# Minibinder mutations against a CENP-V/GFA domain-containing protein

The target is a CENP-V/GFA domain-containing protein from leotiomyceta.

Target sequence: MPLMKGRCACDEVQYTVSLGSADEARTSLCHCSSCKRAFGTDHGLTTKVPVESYSYTKGVPRQYTQDNGVVREFCRTCGTFLCEYGEQAADKFRYLVWGTLDEKERDMVPPKGEFFCSQRAKWMPEIPGVFHKQEIKE

Starting binder sequence: PPAEADREMQELIAELLQAMNAGQDGSEDPELLFDFAYFALMQADDRGVSKETKAEAKRLLREFARQR

The predicted pose of the binder on its target:
């Protein structure tokens, strides 16, 4: 069974992901404006995992709930954004911030989808060989 | 424009429904389409999507997640 580990920058919050199989995790890269703002970079990058697979093993994150019902969990000490989830899937999935996975774990979960590609920063190339969606629909 | 955003979301809902009913349709992974719809719904307010369309999308995403 794959076991992945992650943490915040200051190590006060740690988590594990215990998967039945590798394909229970899926990483998506999103170019929408909301993701850029939340992540503070040119895209968002999350690894979706089943909620039962995800456990905090050290510390407790603080939560912020957006007006649209999306919950973001972060370290109260260092501010590291750890995961998010929306109300429509809160009892099924967590969307982990990919960069909080330990370095060796990241190569196990490369992006399988690139979303809102029409909003990709003009200086960034597309990701080859993955599912691409330009917008919701033309 | 809000009317265009609403229609686009309705089309995405229909696409996801088709993928759910067909299982594997050969052109798209239903799981990736679900993930895309999840992120699309997170920005629905900023795009002016109607409350009715948002509610329908939320209902569909919950049903998809439940079947997993």
């Amino acid at each position: 069974m794959p076991l992945m580990k992650g943490r915040c920058a200051c190590d006060e919050v740690q988590y594990t992901v215990s998967l039945g199989s590798a394909d229970e995790a899926r990483t998506s890269l999103c170019h929408c404006s909301s993701c850029k703002r939340a992540f503070g970079t040119d895209h968002g990058l999350t690894t979706k995992v089943p909620v039962e697979s995800y456990s905090y093993t050290k510390g407790v994150p603080r939560q912020y709930t957006q007006d649209n019902g999306v919950v973001r969990e972060f370290c109260r000490t260092c501010g590291t954004f750890l995961c998010e989830y929306g109300e429509q899937a809160a009892d099924k999935f967590r969307y982990l911030v990919w960069g909080t996975l330990d370095e060796k774990e990241r190569d196990m979960v490369p992006p399988k989808g690139e979303f809102f590609c029409s909003q990709r920063a003009k200086w960034m190339p597309e990701i080859p060989g993955v599912f691409h969606k330009q917008e919701i629909k033309e | 424009p809000p009317a265009e955003a609403d229609r686009e979301m309705q089309e995405l809902i229909a696409e996801l429904l088709q993928a759910m009913n067909a299982g594997q349709d050969g052109s798209e992974d239903p799981e990736l389409l679900f993930d895309f719809a999840y992120f699309a719904l997170m920005q629905a307010d900023d795009r002016g999507v109607s409350k009715e369309t948002k509610a329908e999308a939320k209902r569909l995403l919950r049903e998809f997640a439940r079947q997993r």

All structures and binding effects described here are computed predictions, not measurements.

## Design 1: p.Glu31Gln, p.Tyr38Ser, p.Ala65Ile

In the binder's second helix, Glu31 forms a salt bridge with target Arg26, while Tyr38 hydrogen-bonds to the backbone of target Gly86 and lies against Gln88 and Tyr95. Third-helix Ala65 touches target Lys92. Under these mutations, predicted affinity hardly moves.

Gln31 still touches target Arg26, Ser38 loses most of the ring's contacts, and Ile65 adds target Ala89 and Phe93. Gains may offset losses. The starting binder remains the working design.

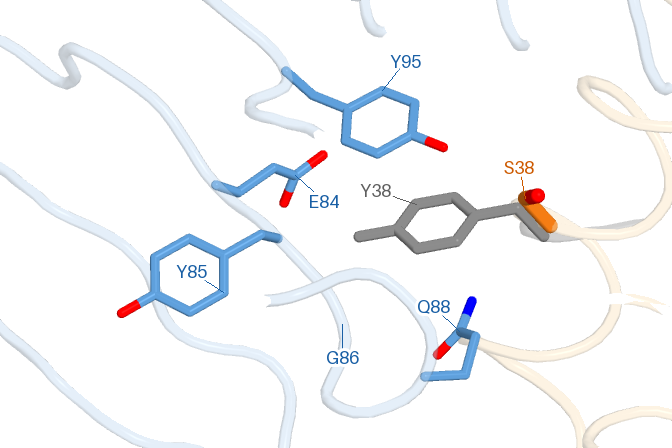
p.Tyr38Ser near target Gly86, Gln88 and Tyr95, with the old side chain gray, the new one orange and target residues blue. Here and below, any dashes link polar atoms that lie close in one sampled model; some don't hold up in repeat predictions, and the text doesn't count them.

## Design 2: p.Leu61Gln

Leu61, in the binder's third helix, rests against target Gln88. The short version for p.Leu61Gln: better predicted binding.

Gln61 keeps that contact and adds a hydrogen bond, suggesting that an amide suits this polar partner better than a hydrocarbon does. Binder Asp35 and Tyr38 also shift, hydrogen-bonding to target Tyr95 and Glu84, respectively. This becomes the working design.

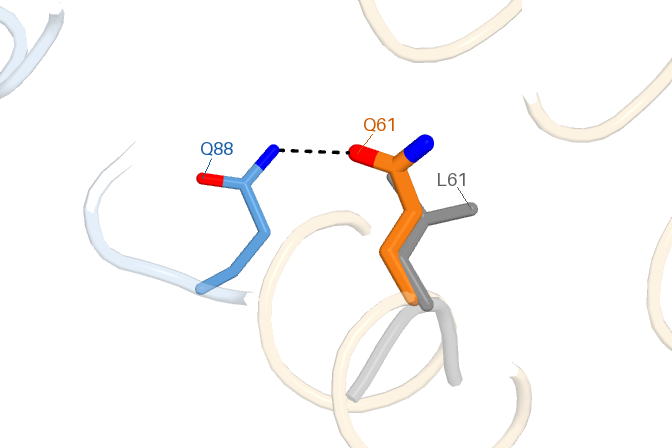
p.Leu61Gln beside target Gln88.

## Design 3: p.Asp35Asn

Second-helix Asp35 pairs with target Lys48, hydrogen-bonds to Tyr95 and touches Phe115. When it comes to p.Asp35Asn, predicted binding stays about where it was.

Asn35 hydrogen-bonds to target Ser28, Lys48 and Tyr95. These bonds probably compensate for the salt bridge, so a negative charge seems dispensable here. The working design keeps Asp35.

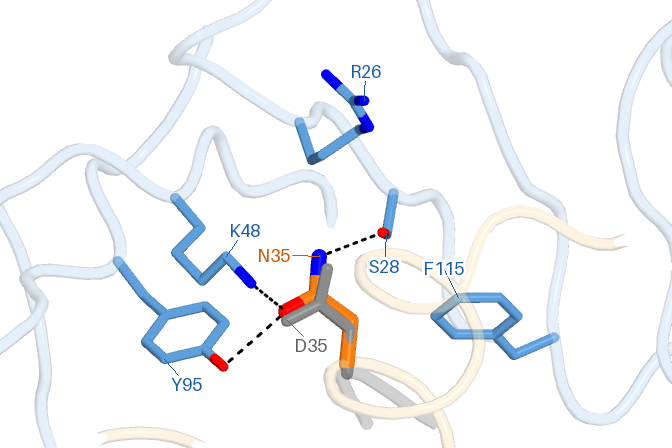
p.Asp35Asn among target Ser28, Lys48, Tyr95 and Phe115.

## Design 4: p.Leu41Asp

Leu41, in the binder's second helix, only grazes target Gln88. Relative to the working design, p.Leu41Asp gives a roughly equivalent binder in the prediction.

Asp41 is just as peripheral, which may explain why a charge is tolerated. Leu41 stays.

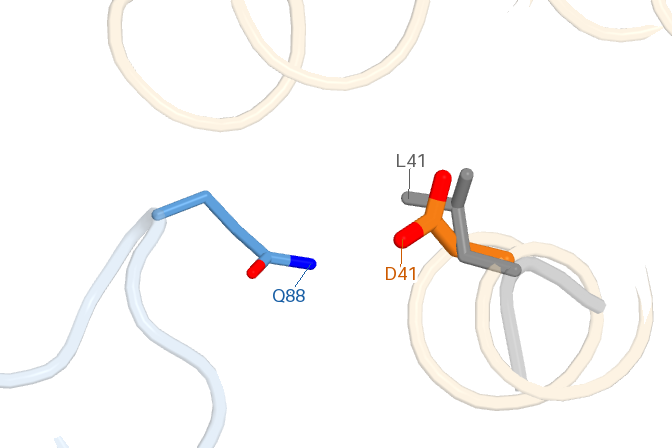
p.Leu41Asp near target Gln88.

## Design 5: p.Glu31His

Binder Glu31 lies against target Arg26 and forms a salt bridge with it. Under p.Glu31His, modelled affinity moves upward.

His31 retains contact with target Arg26 and hydrogen-bonds to Lys48. Binder Phe34 now meets target Lys48, and binder Phe64 meets target Phe93. A compact ring that both packs and hydrogen-bonds seems to outweigh the lost charge pair. His31 joins Gln61 in the working design.

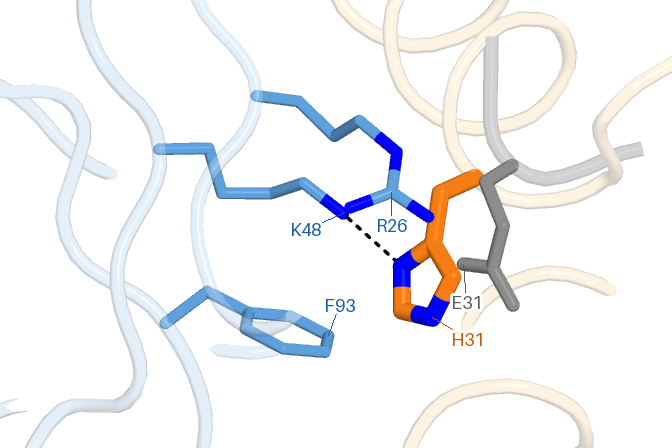
p.Glu31His with target Arg26, Lys48 and Phe93.

## Design 6: p.Leu32Ala

Second-helix Leu32 sits among target Arg26, Lys112 and Phe131. The short version for p.Leu32Ala: binding is expected to be worse.

Ala32 reaches only target Phe131, and binder His31 loses its hydrogen bond. A methyl group is probably too short to cover the nonpolar stems of the arginine and lysine. Leu32 is retained.

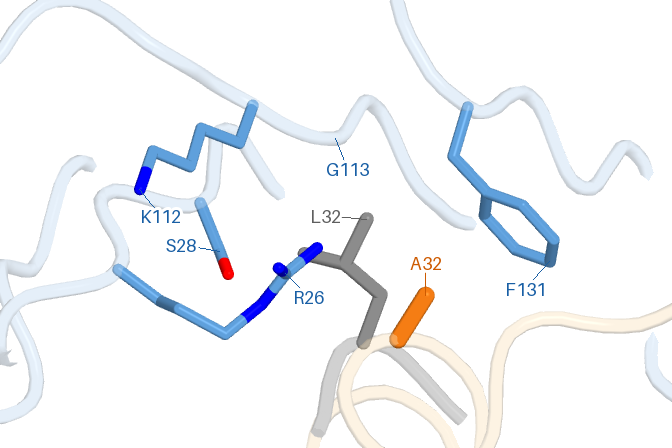
p.Leu32Ala near target Arg26, Lys112 and Phe131.

## Design 7: p.Glu11Val, p.Asp35Glu, p.Phe36Leu

First-helix Glu11 touches target Lys137, and binder Asp35 bonds to target Lys48 and Tyr95. Binder Phe36 spans target Phe115, Phe116, Lys133, Glu135 and Ile136. With these mutations, predicted binding gets far worse.

The model cannot place the binder reliably, so new contacts are unknown. Lengthening the acid or removing the ring could disturb the central helix's fit, but neither is isolated. None of the mutations is kept.

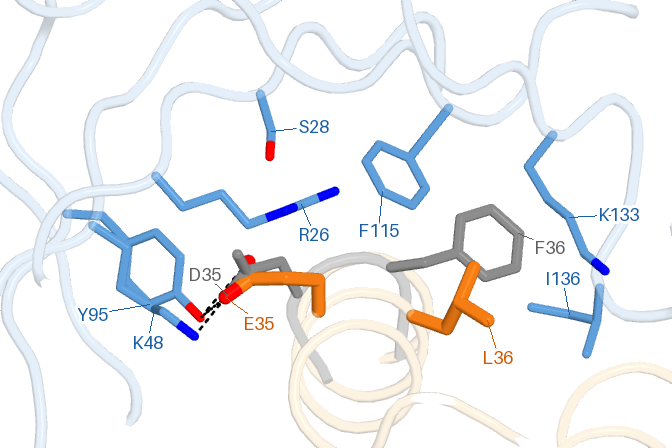
p.Asp35Glu and p.Phe36Leu with target Lys48, Tyr95, Phe115 and Lys133.

## Design 8: p.Glu15Lys

Glu15, in the binder's first helix, makes a salt bridge with target Lys133. Relative to the working design, p.Glu15Lys is predicted to make a much poorer binder.

Lys15 merely brushes target Ile136 and Lys137, and binder His31 and Leu32 lose contacts too. Reversing the charge probably turns attraction into repulsion along this lysine-bearing edge of the target. Glu15 stays.

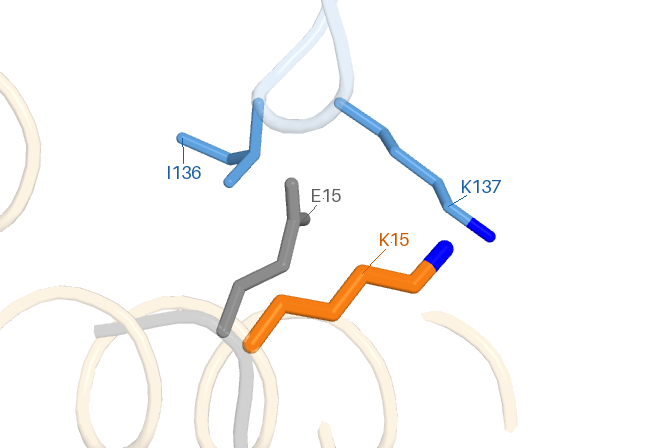
p.Glu15Lys near target Ile136 and Lys137, with the old binder superimposed on the new pose.

## Design 9: p.Leu32Phe, p.Phe36Met, p.Tyr38Phe

All three sites lie in the binder's second helix. Leu32 contacts target Arg26, Lys112 and Phe131; Phe36 covers target Phe115, Phe116 and the Lys133 region; Tyr38 hydrogen-bonds to target Glu84. Under this combination, computed affinity moves sharply downward.

Phe32 trades the target's basic residues for Phe115, Met36 retains only target Phe115 and Lys133, and Phe38 gains packing but loses the hydrogen bond. Shape may matter more than hydrophobicity alone, although the effects cannot be separated here. The working design is unchanged.

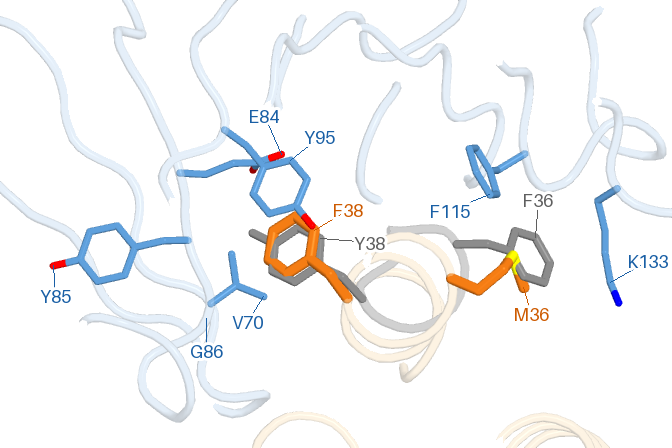
p.Tyr38Phe and p.Phe36Met with target Val70, Glu84, Tyr95, Phe115 and Lys133.

## Design 10: p.His31Tyr, p.Asp35Gly, p.Arg62Tyr

Binder His31 and Asp35 both engage target Lys48, while third-helix Arg62 rests on target Gln88. The short version for this set: much worse modelled binding.

Tyr31 touches target Arg26 without bonding to Lys48, and Gly35 and Tyr62 have almost no target contact. Losing both polar links to target Lys48 is a plausible cause, as is glycine's tendency to loosen a helix. The set is dropped.

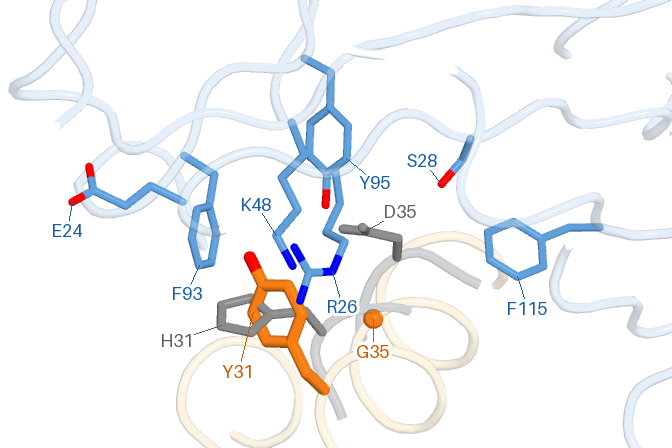
p.Asp35Gly and p.His31Tyr near target Arg26, Lys48, Tyr95 and Phe115.

## Design 11: p.Tyr38Phe

Binder Tyr38 hydrogen-bonds to target Glu84 and lies against Tyr85 and Tyr95. When it comes to p.Tyr38Phe alone, predicted binding gets worse.

Phe38 keeps the packing and adds target Gly86, but has no hydroxyl to offer Glu84. The salt bridge from binder Lys58 to target Glu87 also disappears. These polar losses may explain the decline in this background. Tyr38 stays for this step.

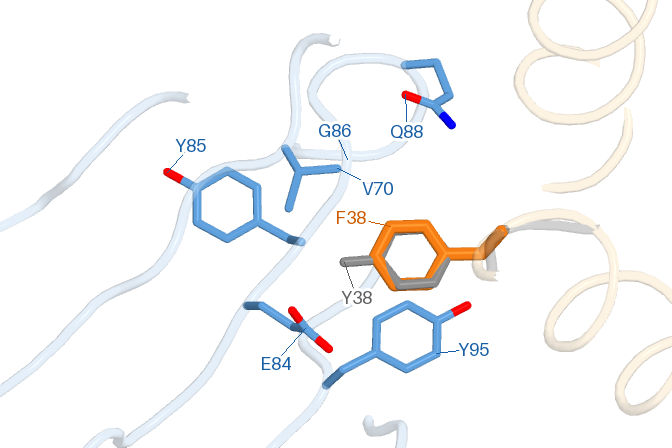
p.Tyr38Phe beside target Glu84, Tyr85, Gly86 and Tyr95.

## Design 12: p.Asp29Pro

Asp29, in the loop before the binder's second helix, forms a salt bridge with target Arg26. Relative to the working design, p.Asp29Pro yields a far poorer predicted binder.

Pro29 has no lasting target contact, and binder Leu32 also loses target Arg26. Both the missing charge and proline's restricted backbone could contribute. Asp29 is retained.

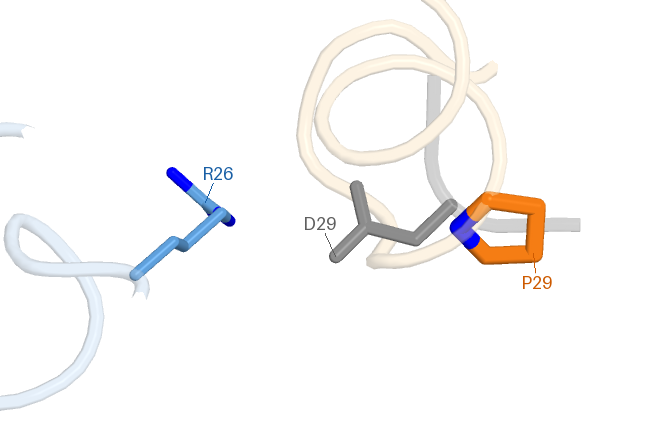
p.Asp29Pro near target Arg26.

## Design 13: p.Glu8Tyr, p.Tyr38Phe, p.Arg68Gln

First-helix Glu8 touches target Ile136 and Lys137, binder Tyr38 bonds to target Glu84, and the binder's terminal Arg68 contacts target Phe93. Under these mutations, predicted affinity moves upward.

Tyr8 rests on target Ile136, Gln68 keeps target Phe93, and Phe38 lies across target Val70, Glu84, Tyr85, Gly86 and Tyr95. Binder Leu33, Met42 and Ala65 gain contacts as well. Since p.Tyr38Phe alone lowers predicted affinity, the benefit presumably depends on one or both accompanying mutations, though the contacts do not show which. All three enter the working design.

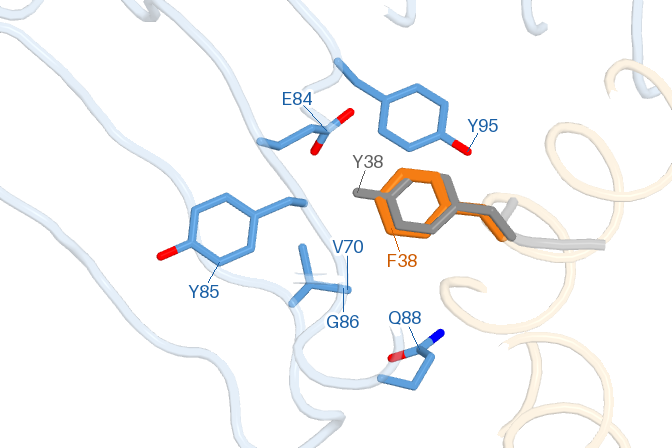
p.Tyr38Phe among target Val70, Glu84, Tyr85, Gly86 and Tyr95.

## Design 14: p.Leu32Phe

Binder Leu32 still occupies the space between target Arg26, Lys112 and Phe131. The short version for p.Leu32Phe: binding is predicted to be far weaker.

Phe32 gains target Phe115 but loses Arg26, while binder His31 loses its links to target Lys48 and Phe93. The ring may displace the beginning of the helix. With alanine also unfavorable, this site appears to prefer leucine's intermediate size, and Leu32 stays.

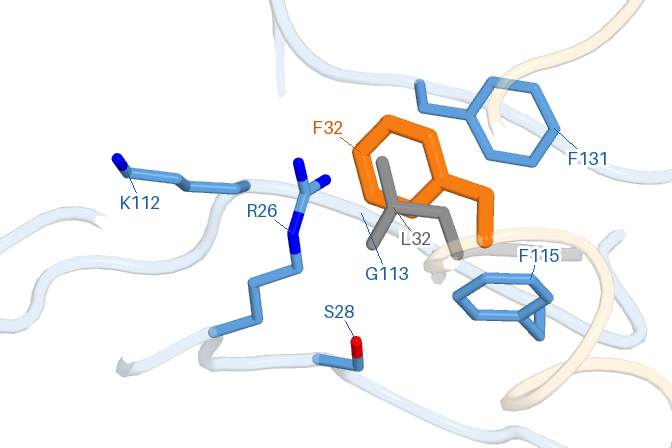
p.Leu32Phe among target Arg26, Lys112, Phe115 and Phe131.

## Design 15: p.Pro1Gly, p.Phe39Asp, p.Gln43His

Binder Pro1 has no persistent target contact. In the second helix, Phe39 nestles against target Cys30, Cys35, Tyr95 and Phe115, while Gln43 touches target Cys32 and hydrogen-bonds to the Ser33 backbone. With this trio, modelled binding gets much worse.

No dependable bound arrangement emerges. Putting a carboxylate into a largely nonpolar pocket is the likeliest problem, but p.Phe39Asp is not tested alone. The mutations are discarded.

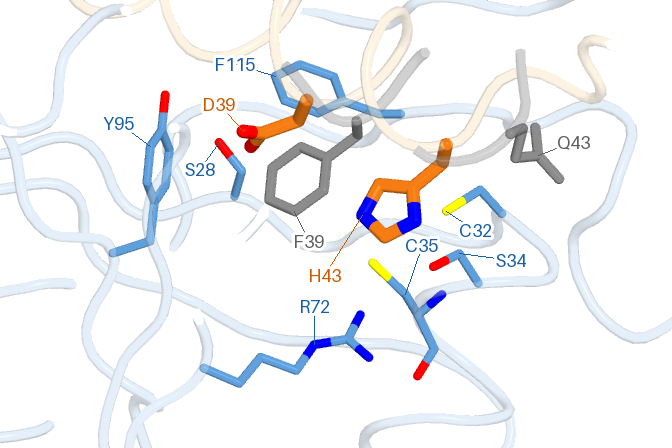
p.Phe39Asp and p.Gln43His near target Cys32, Cys35, Tyr95 and Phe115, with the variant superimposed on the earlier design's pose.

## Design 16: p.Phe36Met, p.Met42Gln, p.Lys54Gln

Binder Phe36 contacts target Phe115, Phe116 and Lys133, and binder Met42 contacts target Ser34, Val70 and Glu84. Third-helix Lys54 has no regular partner on the target. Relative to the working design, these mutations make a much poorer binder in the model.

Gln42 hydrogen-bonds to target Ser34, Arg72 and Glu84, and Gln54 barely reaches the target. Met36 gains target Ile136 but loses Phe116. The new hydrogen bonds do not rescue the combination, perhaps because the aromatic packing matters more. Nothing is carried forward.

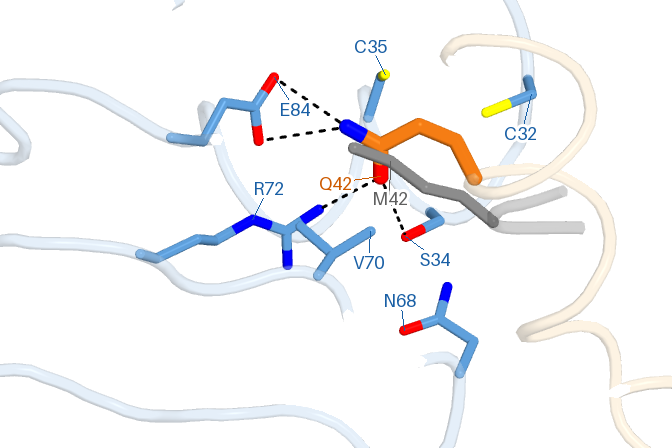
p.Met42Gln among target Ser34, Val70, Arg72 and Glu84.

## Design 17: p.Leu41Gly

Binder Leu41 now skims target Asn68 and Gln88. Under p.Leu41Gly, expected affinity moves steeply downward.

Gly41 is also peripheral, yet binder Asp29 and His31 both lose target Arg26. Because aspartate is tolerated here in an earlier background, lost leucine contacts are an unlikely explanation. Glycine's flexibility may instead unsettle the main binding helix. Leu41 stays.

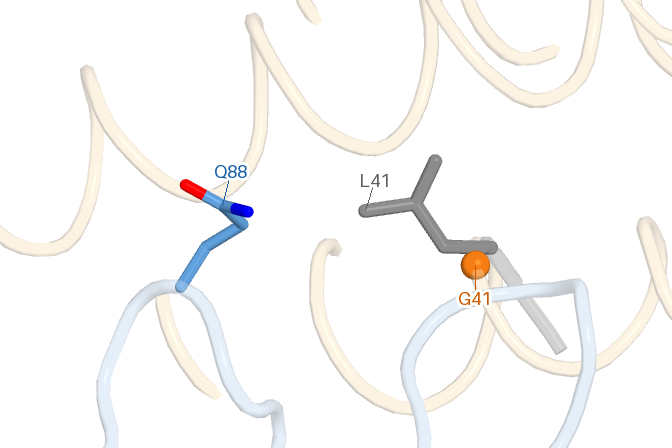
p.Leu41Gly near target Gln88.

## Design 18: p.Phe36Met

Binder Phe36 presents its ring to target Phe115, Phe116 and Lys133. The short version for p.Phe36Met alone: much worse computed binding.

Met36 loses target Phe116, and binder His31 loses target Arg26 and Lys48. A flexible chain probably cannot replace the broad aromatic face. This mutation could therefore account for much of the predicted loss in designs 9 and 16. Phe36 is retained.

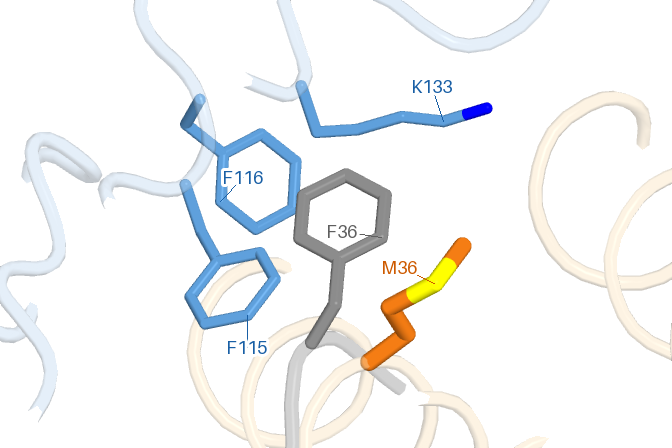
p.Phe36Met beside target Phe115, Phe116 and Lys133.

## The resulting binder

Design 13 is the best overall, carrying p.Glu8Tyr, p.Glu31His, p.Tyr38Phe, p.Leu61Gln and p.Arg68Gln. It is predicted to bind far better than the starting binder, and its interface is modelled with confidence.

Final binder sequence: PPAEADRYMQELIAELLQAMNAGQDGSEDPHLLFDFAFFALMQADDRGVSKETKAEAKRLQREFARQQ

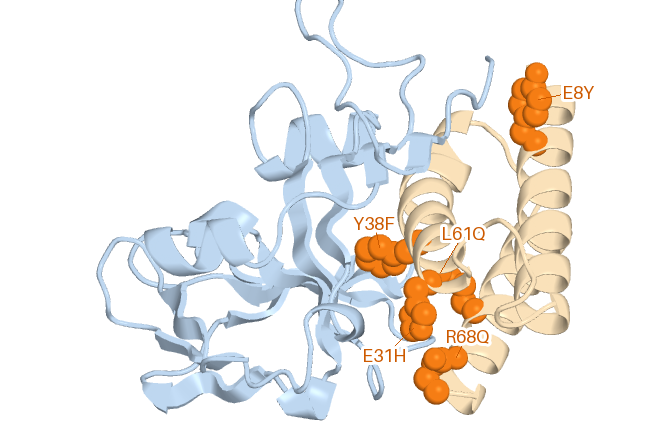
The whole final complex, with the target pale blue, the binder pale orange and side chains that differ from the start as orange spheres.

## What the predictions favor for this target

The binder's second helix carries most of the interface. The predictions favor a medium-sized aliphatic residue at binder position 32 and an aromatic ring at 36, facing target Phe115 and Phe116. Binder Phe39 fills the neighboring nonpolar pocket, although its importance is inferred from contacts and a combined mutation. Position 38 depends on context: tyrosine is preferred in the single comparison, while phenylalanine works alongside Tyr8 and Gln68.

Around this core, the models favor binder Glu15 opposite target Lys133 and binder Asp29 opposite target Arg26. Target Lys48 is well served by histidine at binder position 31 and a short polar residue, aspartate or asparagine, at 35. In the third helix, Gln61 supplies a hydrogen-bonding partner for target Gln88.

The predictions argue against a positive charge at binder position 15, proline at 29, alanine or phenylalanine at 32, and methionine at 36, and probably against a charge at 39. They also disfavor glycine in the main binding helix, even at position 41, where the side chain scarcely meets the target.